Nanobody design against an rRNA small subunit methyltransferase F RNA-binding PUA-like domain-containing protein

Target sequence: MRAFILKYLRDRFSIQKKIFSNYSFIIKGEKIWIVYKDVLEKNLDGLNIESVGLLFGRYFKRQERFKPTTNALQIFGRYATKNIVELNEKEKDMYIKGYDLEKKLNLEEGYVIIKFKNDILGCGLYRNGKIKNQIPKARKIF

Starting nanobody, numbered sequentially along the chain: DVQLQASGGGSVQAGGSLRLSCVASQNLYDFVDVGWYRQVPGSQRERVALILGSRTFYAGSVEGRFTISRDNAKNSIYLQMNNLKPEDSAVYYCRAFGWDEYWGQGTQVTVSS

All structures and binding outcomes here are computed predictions, and none has been tested by experiment.

Step 1. A variant with serine in place of Phe97, in CDR3, is predicted to bind about as well as the starting nanobody, which remains the best design so far. The phenylalanine rests against the target's Asn22, whereas serine only grazes it. The binder's Asp100 gains a salt bridge to target Lys18, which may offset this and the nonpolar contacts lost at binder Val32, Leu52 and Trp99.

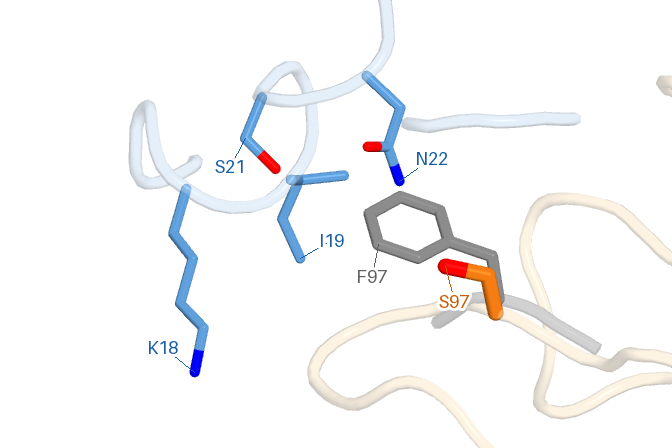
Serine in place of Phe97 near target Lys18, Ile19, Ser21 and Asn22, with the old side chain gray, the new one orange and target residues blue. In every panel, a dashed line is a polar contact in that particular model; the text follows the consensus of the predictions, so the two can differ.

Step 2. When leucine is introduced in place of Trp99, also in CDR3, the predicted complex is tighter. Tryptophan lies against target Gln16 and Tyr79 and makes a backbone hydrogen bond to Lys18. Leucine keeps all of this and adds packing with Lys18 and Ile19, though the binder's Val32 loses touch with target Tyr23. A compact, branched side chain seems to fit this helical surface better than a broad ring. Leu99 is carried forward.

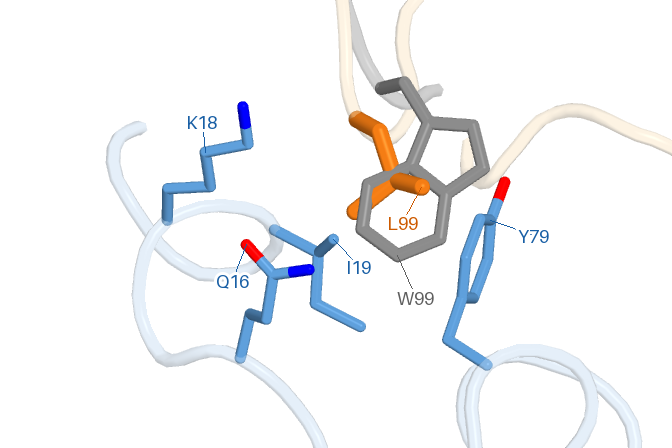
Leucine in place of Trp99, with target Gln16, Lys18, Ile19 and Tyr79.

Step 3. Methionine in place of Leu99 has no clear effect on predicted binding. It retains the backbone hydrogen bond and the contacts with target Gln16 and Tyr79, but gives up the packing with Lys18 and Ile19. That extra packing therefore cannot be the whole explanation for step 2, and a flexible nonpolar chain may simply settle here more easily than tryptophan. Leucine stays.

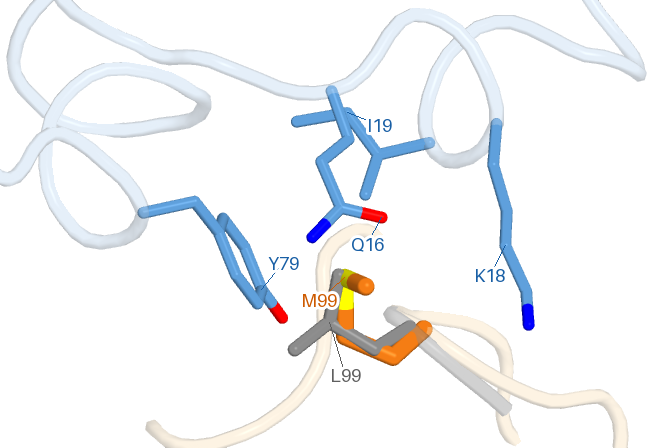
Methionine in place of Leu99, with target Gln16, Lys18, Ile19 and Tyr79.

Step 4. Isoleucine in place of Phe57, in CDR2, probably makes a worse binder, according to the prediction. The phenyl ring covers target Val52 and Gly53, while isoleucine only brushes Val52. Glycine leaves the backbone exposed, which likely suits a flat ring better than a short, branched chain. New contacts between the binder's Arg55 and target Ser51 do not make up the difference, and Phe57 is retained.

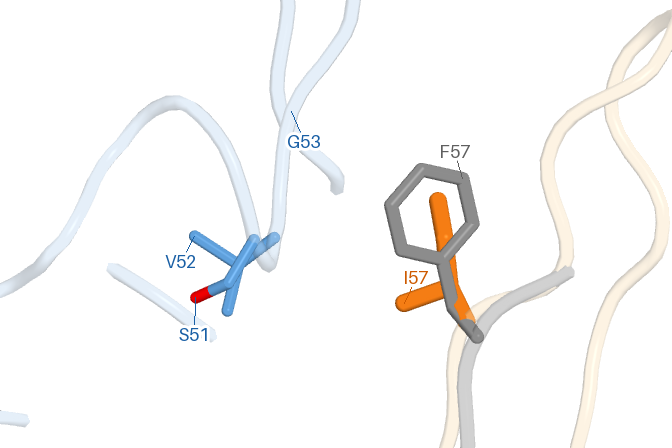
Isoleucine in place of Phe57, with target Ser51, Val52 and Gly53.

Step 5. Built from the best design so far, a variant with serine in place of Arg55 is predicted to be neither stronger nor weaker. This CDR2 arginine hydrogen-bonds to the backbone of target Glu50 and Gly53, whereas serine makes only faint contact with target Leu54. The binder's Leu50 also comes away from target Tyr36. The arginine's bonds appear to add little, perhaps because water can replace them, but the mutation is not adopted.

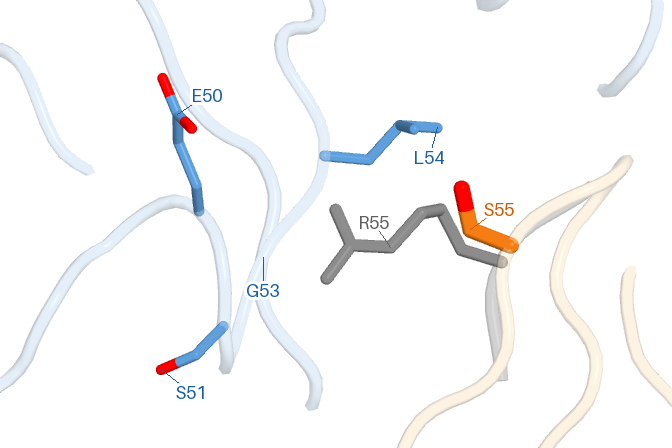
Serine in place of Arg55, with target Glu50, Ser51, Gly53 and Leu54.

Step 6. When leucine in place of Asp33 and arginine in place of Phe97 are introduced together, the predicted complex is far weaker, and the binder can no longer be placed reliably. Beforehand, Asp33 in CDR1 hydrogen-bonds to target Tyr23, and Phe97 lies against target Ile19 and Asn22. Leucine cannot make that bond, and arginine would bring a positive charge near target Lys18. This step cannot separate the two effects, and both mutations are dropped.

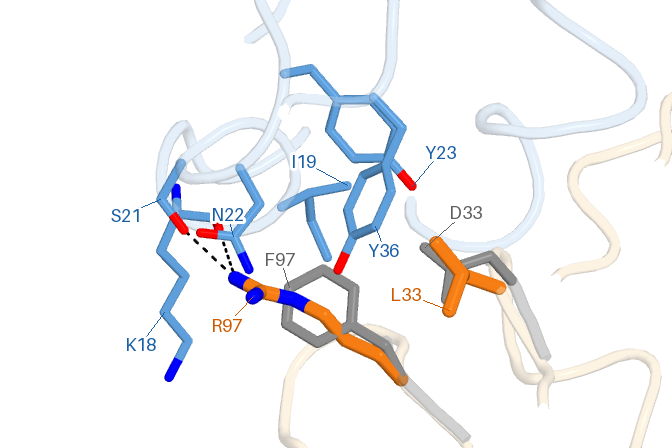
Leucine in place of Asp33 and arginine in place of Phe97, with target Lys18, Ile19, Ser21, Asn22, Tyr23 and Tyr36.

Step 7. Valine in place of Leu52, in CDR2, is strongly unfavorable for predicted binding. Leucine reaches into a hydrophobic patch formed by target Tyr23, Leu54 and Ile75. With valine, no trustworthy binding arrangement emerges, so its contacts are unknown. Being a carbon shorter, it plausibly leaves the patch underfilled, and the binder keeps Leu52.

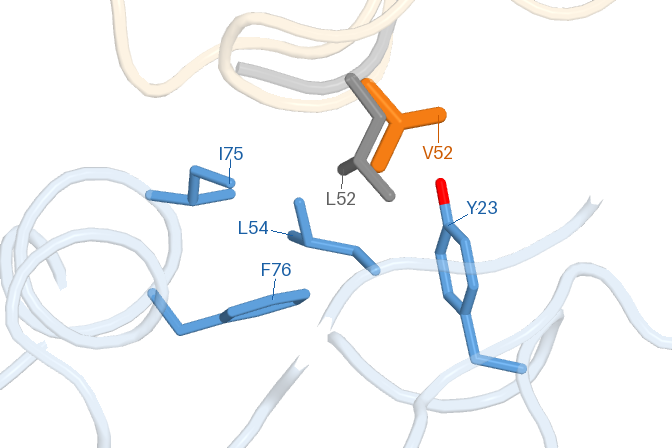
Valine in place of Leu52, overlaid on the earlier design's pose, with target Tyr23, Leu54, Ile75 and Phe76.

Step 8. Isoleucine in place of Leu52 is also expected to give a worse binder, though less severely. It meets the same target residues as leucine, while binder Val32 gains contact with target Tyr23 and binder Phe57 with target Leu54. The contacts do not explain the decline. Branching next to the backbone, which isoleucine shares with valine, may fit poorly here, and leucine again stays.

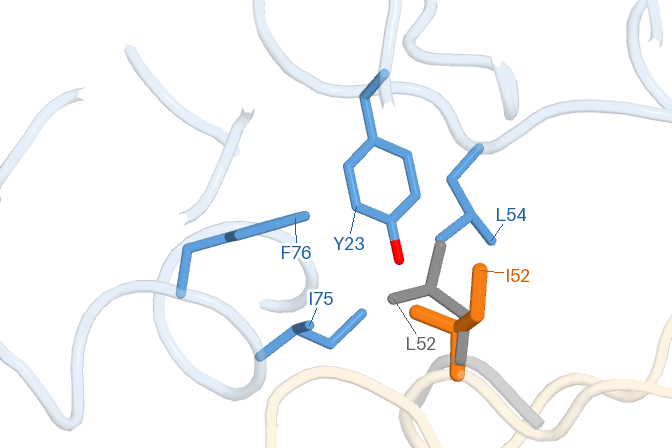
Isoleucine in place of Leu52, with target Tyr23, Leu54, Ile75 and Phe76.

Step 9. The variant with asparagine in place of Asp30 and glutamine in place of Ser54 is predicted to be a stronger binder than the best design so far. Binder position 30, in CDR1, makes the same backbone hydrogen bond to target Tyr79 before and after. Binder position 54, in CDR2, has no lasting target contact in either form. The contacts offer no explanation, and neither mutation can be credited alone. Both are carried forward.

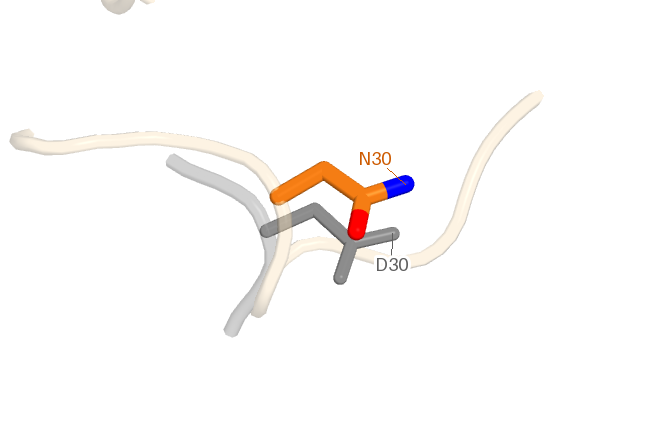
Asparagine in place of Asp30, with no target residue close enough to be drawn.

Step 10. With alanine introduced in place of Thr56, the modelled complex is tighter. Neither residue holds a steady contact with the target, so the effect is presumably indirect. The binder's Leu50 now reaches target Tyr23, and its Arg55 loses the hydrogen bond to the backbone of target Gly53. A smaller side chain may let CDR2 settle a little differently. Ala56 joins the best design so far.

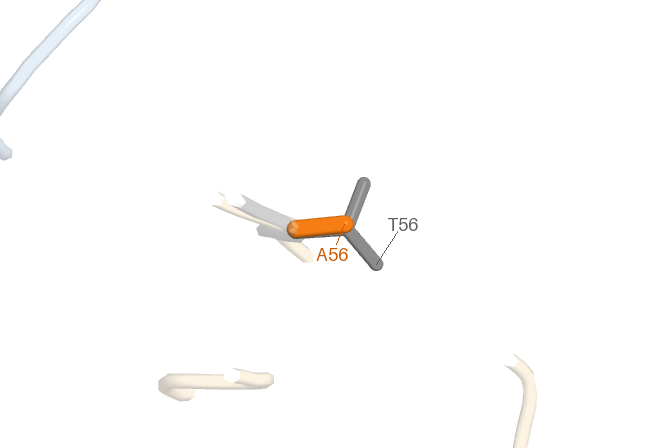
Alanine in place of Thr56, with no target residue near enough to appear.

Step 11. Phenylalanine in place of Leu52 is unfavorable for predicted binding and is set aside. The ring keeps leucine's contacts with target Tyr23, Leu54 and Ile75 and extends to Ile34 and Phe76. Binder Tyr29, Val32 and Phe97 gain contacts too, but Val32 loses a backbone hydrogen bond to target Tyr79, and binder Leu50 leaves target Tyr23. The extra bulk may displace its neighbors. Together with steps 7 and 8, this suggests that the patch selects for leucine's size and shape.

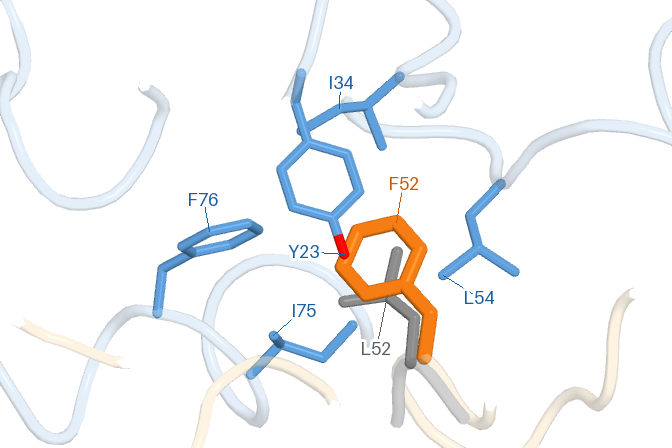
Phenylalanine in place of Leu52, with target Tyr23, Ile34, Leu54, Ile75 and Phe76.

Step 12. Isoleucine in place of Asp33 is predicted to make a much worse binder, with no dependable placement on the target. Aspartate can accept a hydrogen bond from the hydroxyl of target Tyr23, and a hydrocarbon side chain cannot. The site probably needs a polar partner, so Asp33 stays. The same loss could account for step 6, although arginine at position 97 is never tested alone.

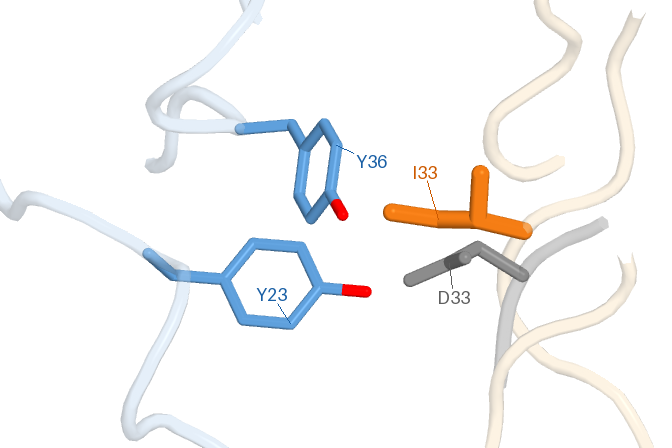
Isoleucine in place of Asp33, with target Tyr23 and Tyr36.

Step 13. A variant with lysine in place of Phe57 is computed to bind far more weakly than the best design so far, and is discarded. By now the ring spans target Ser51, Val52, Gly53 and Leu54. Lysine trades this for a hydrogen bond to the Ser51 backbone, and binder Leu50 loses target Tyr23, although binder Tyr29 and Phe97 gain contacts. A thin, charged chain seems a poor substitute for the broad nonpolar cover.

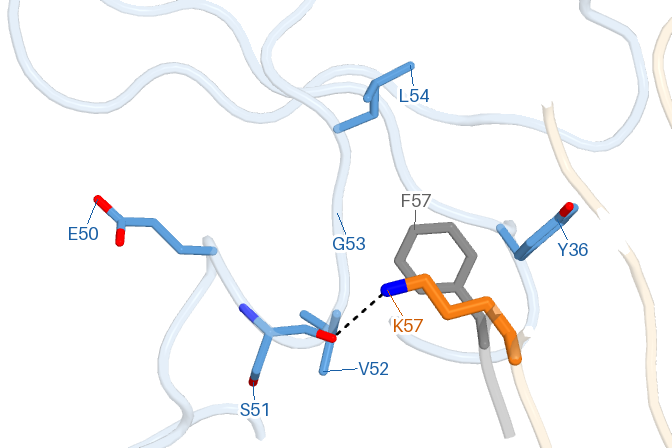
Lysine in place of Phe57, with target Tyr36, Glu50, Ser51, Val52, Gly53 and Leu54.

Step 14. When tryptophan is introduced in place of Phe57, the predicted complex is weaker. The larger ring stays on target Val52 and hydrogen-bonds to its backbone, but leaves Ser51, Gly53 and Leu54 for Tyr23, Val35, Tyr36 and Val39. Binder Leu52 and Gln54 gain contacts, while binder Leu50 loses target Tyr23 and binder Leu99 loses target Ile19. Aromatic character is apparently not enough: like isoleucine and lysine, tryptophan fails to cover target Gly53. Phe57 remains.

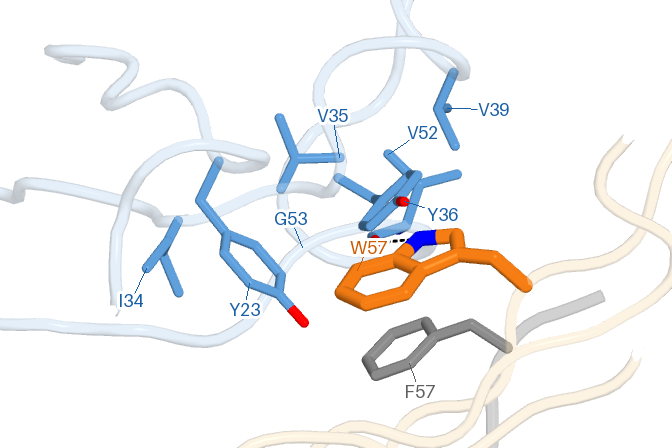
Tryptophan in place of Phe57, with target Tyr23, Ile34, Val35, Tyr36, Val39, Val52 and Gly53.

Step 15. Methionine in place of Asp100, in CDR3, has no appreciable effect on predicted binding and is not kept. Both residues only skim target Lys18. The salt bridge from step 1 is absent in the best design so far, so removing the charge probably costs little.

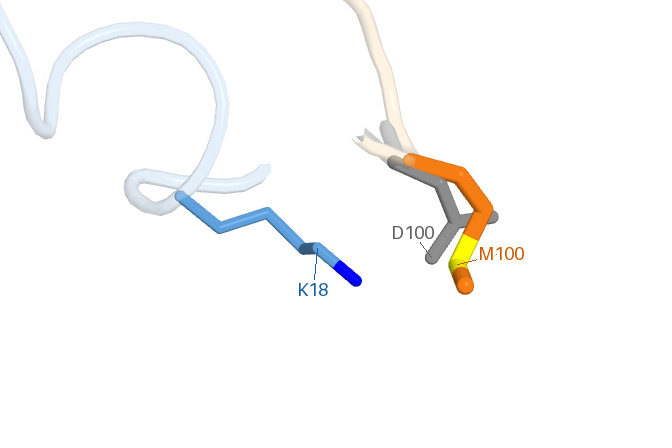
Methionine in place of Asp100, with target Lys18.

Step 16. Tyrosine in place of Phe97, together with valine in place of Leu99, is expected to give a worse binder. Tyrosine keeps the contact with target Ile19 and adds a hydrogen bond to the Lys18 backbone. Valine keeps its own backbone bond and target Tyr79, but loses leucine's packing with Gln16, Lys18 and Ile19. Binder Val32 also leaves target Ile19. Thinner packing is a plausible cause, but neither mutation is isolated, and both are dropped.

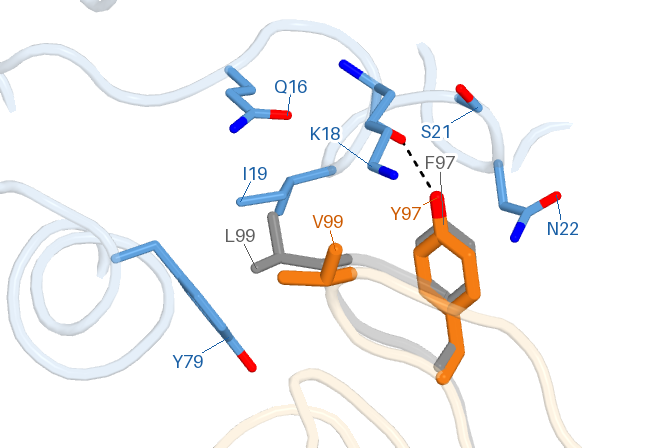
Tyrosine in place of Phe97 and valine in place of Leu99, with target Gln16, Lys18, Ile19, Ser21, Asn22 and Tyr79.

Step 17. The variant with valine in place of Arg95, at the base of CDR3, is predicted to be a far weaker binder and is not adopted. Arginine only lightly contacts target Asn22 and Tyr36, and valine has no steady contact. Around it, binder Tyr37 loses its hydrogen bond to target Tyr36, and binder Val32 loses target Ile19 and its backbone bond to Tyr79. Binder Asp33 gains a hydrogen bond to target Tyr36, and binder Tyr29 gains packing with target Arg78. These shifts suggest that Arg95 holds neighboring residues in position.

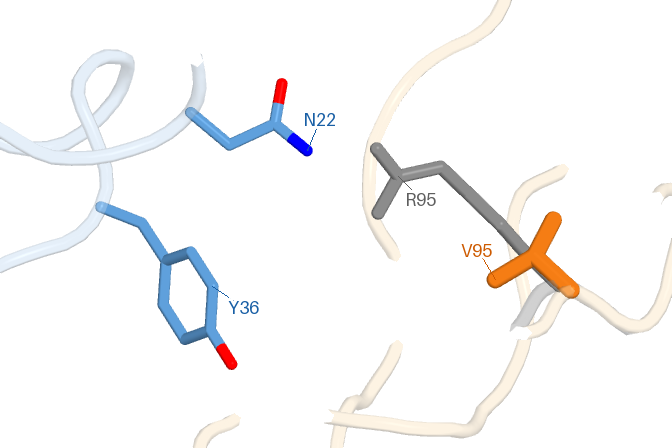
Valine in place of Arg95, with target Asn22 and Tyr36.

The best design overall is the one from step 10, carrying Asn30, Gln54, Ala56 and Leu99. It is predicted to bind far better than the starting nanobody, with a confidently modelled interface.

Final sequence: DVQLQASGGGSVQAGGSLRLSCVASQNLYNFVDVGWYRQVPGSQRERVALILGQRAFYAGSVEGRFTISRDNAKNSIYLQMNNLKPEDSAVYYCRAFGLDEYWGQGTQVTVSS

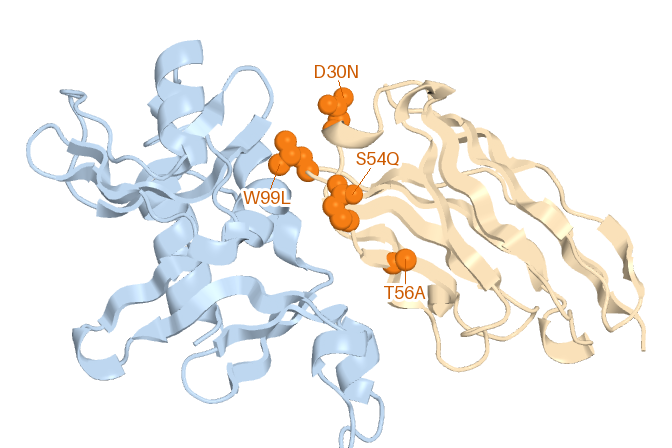
The whole final complex, with the target pale blue, the binder pale orange and the side chains that differ from the start as orange spheres.

Against this target, the predictions favor closely fitted nonpolar side chains supported by polar anchors. Binder Leu52 fills the patch at target Tyr23, Leu54 and Ile75, and binder Phe57 covers target Ser51 to Leu54. Binder position 99 suits leucine or methionine beside target Gln16 and Tyr79. Asp33 supplies a hydrogen-bond partner for target Tyr23, and Arg95 seems to support its neighbors despite little direct contact.

Other modelled contacts are not directly tested. Binder Tyr29, Asn30 and Val32 make backbone hydrogen bonds with target Arg78 or Tyr79, and Val32 also nestles against target Ile19 and Phe76. Binder Tyr37, Arg47 and Leu50 gather around target Tyr36, with Arg47 forming a salt bridge to target Asp38.

The predictions tolerate serine at binder position 55 or 97 and methionine at 100, and favor alanine at 56 and the Asn30 and Gln54 pair. They argue against aliphatic replacements for Asp33 or Arg95, a positive charge at 57, and smaller, bulkier or differently branched side chains at 52 and 57, even when these touch more of the target.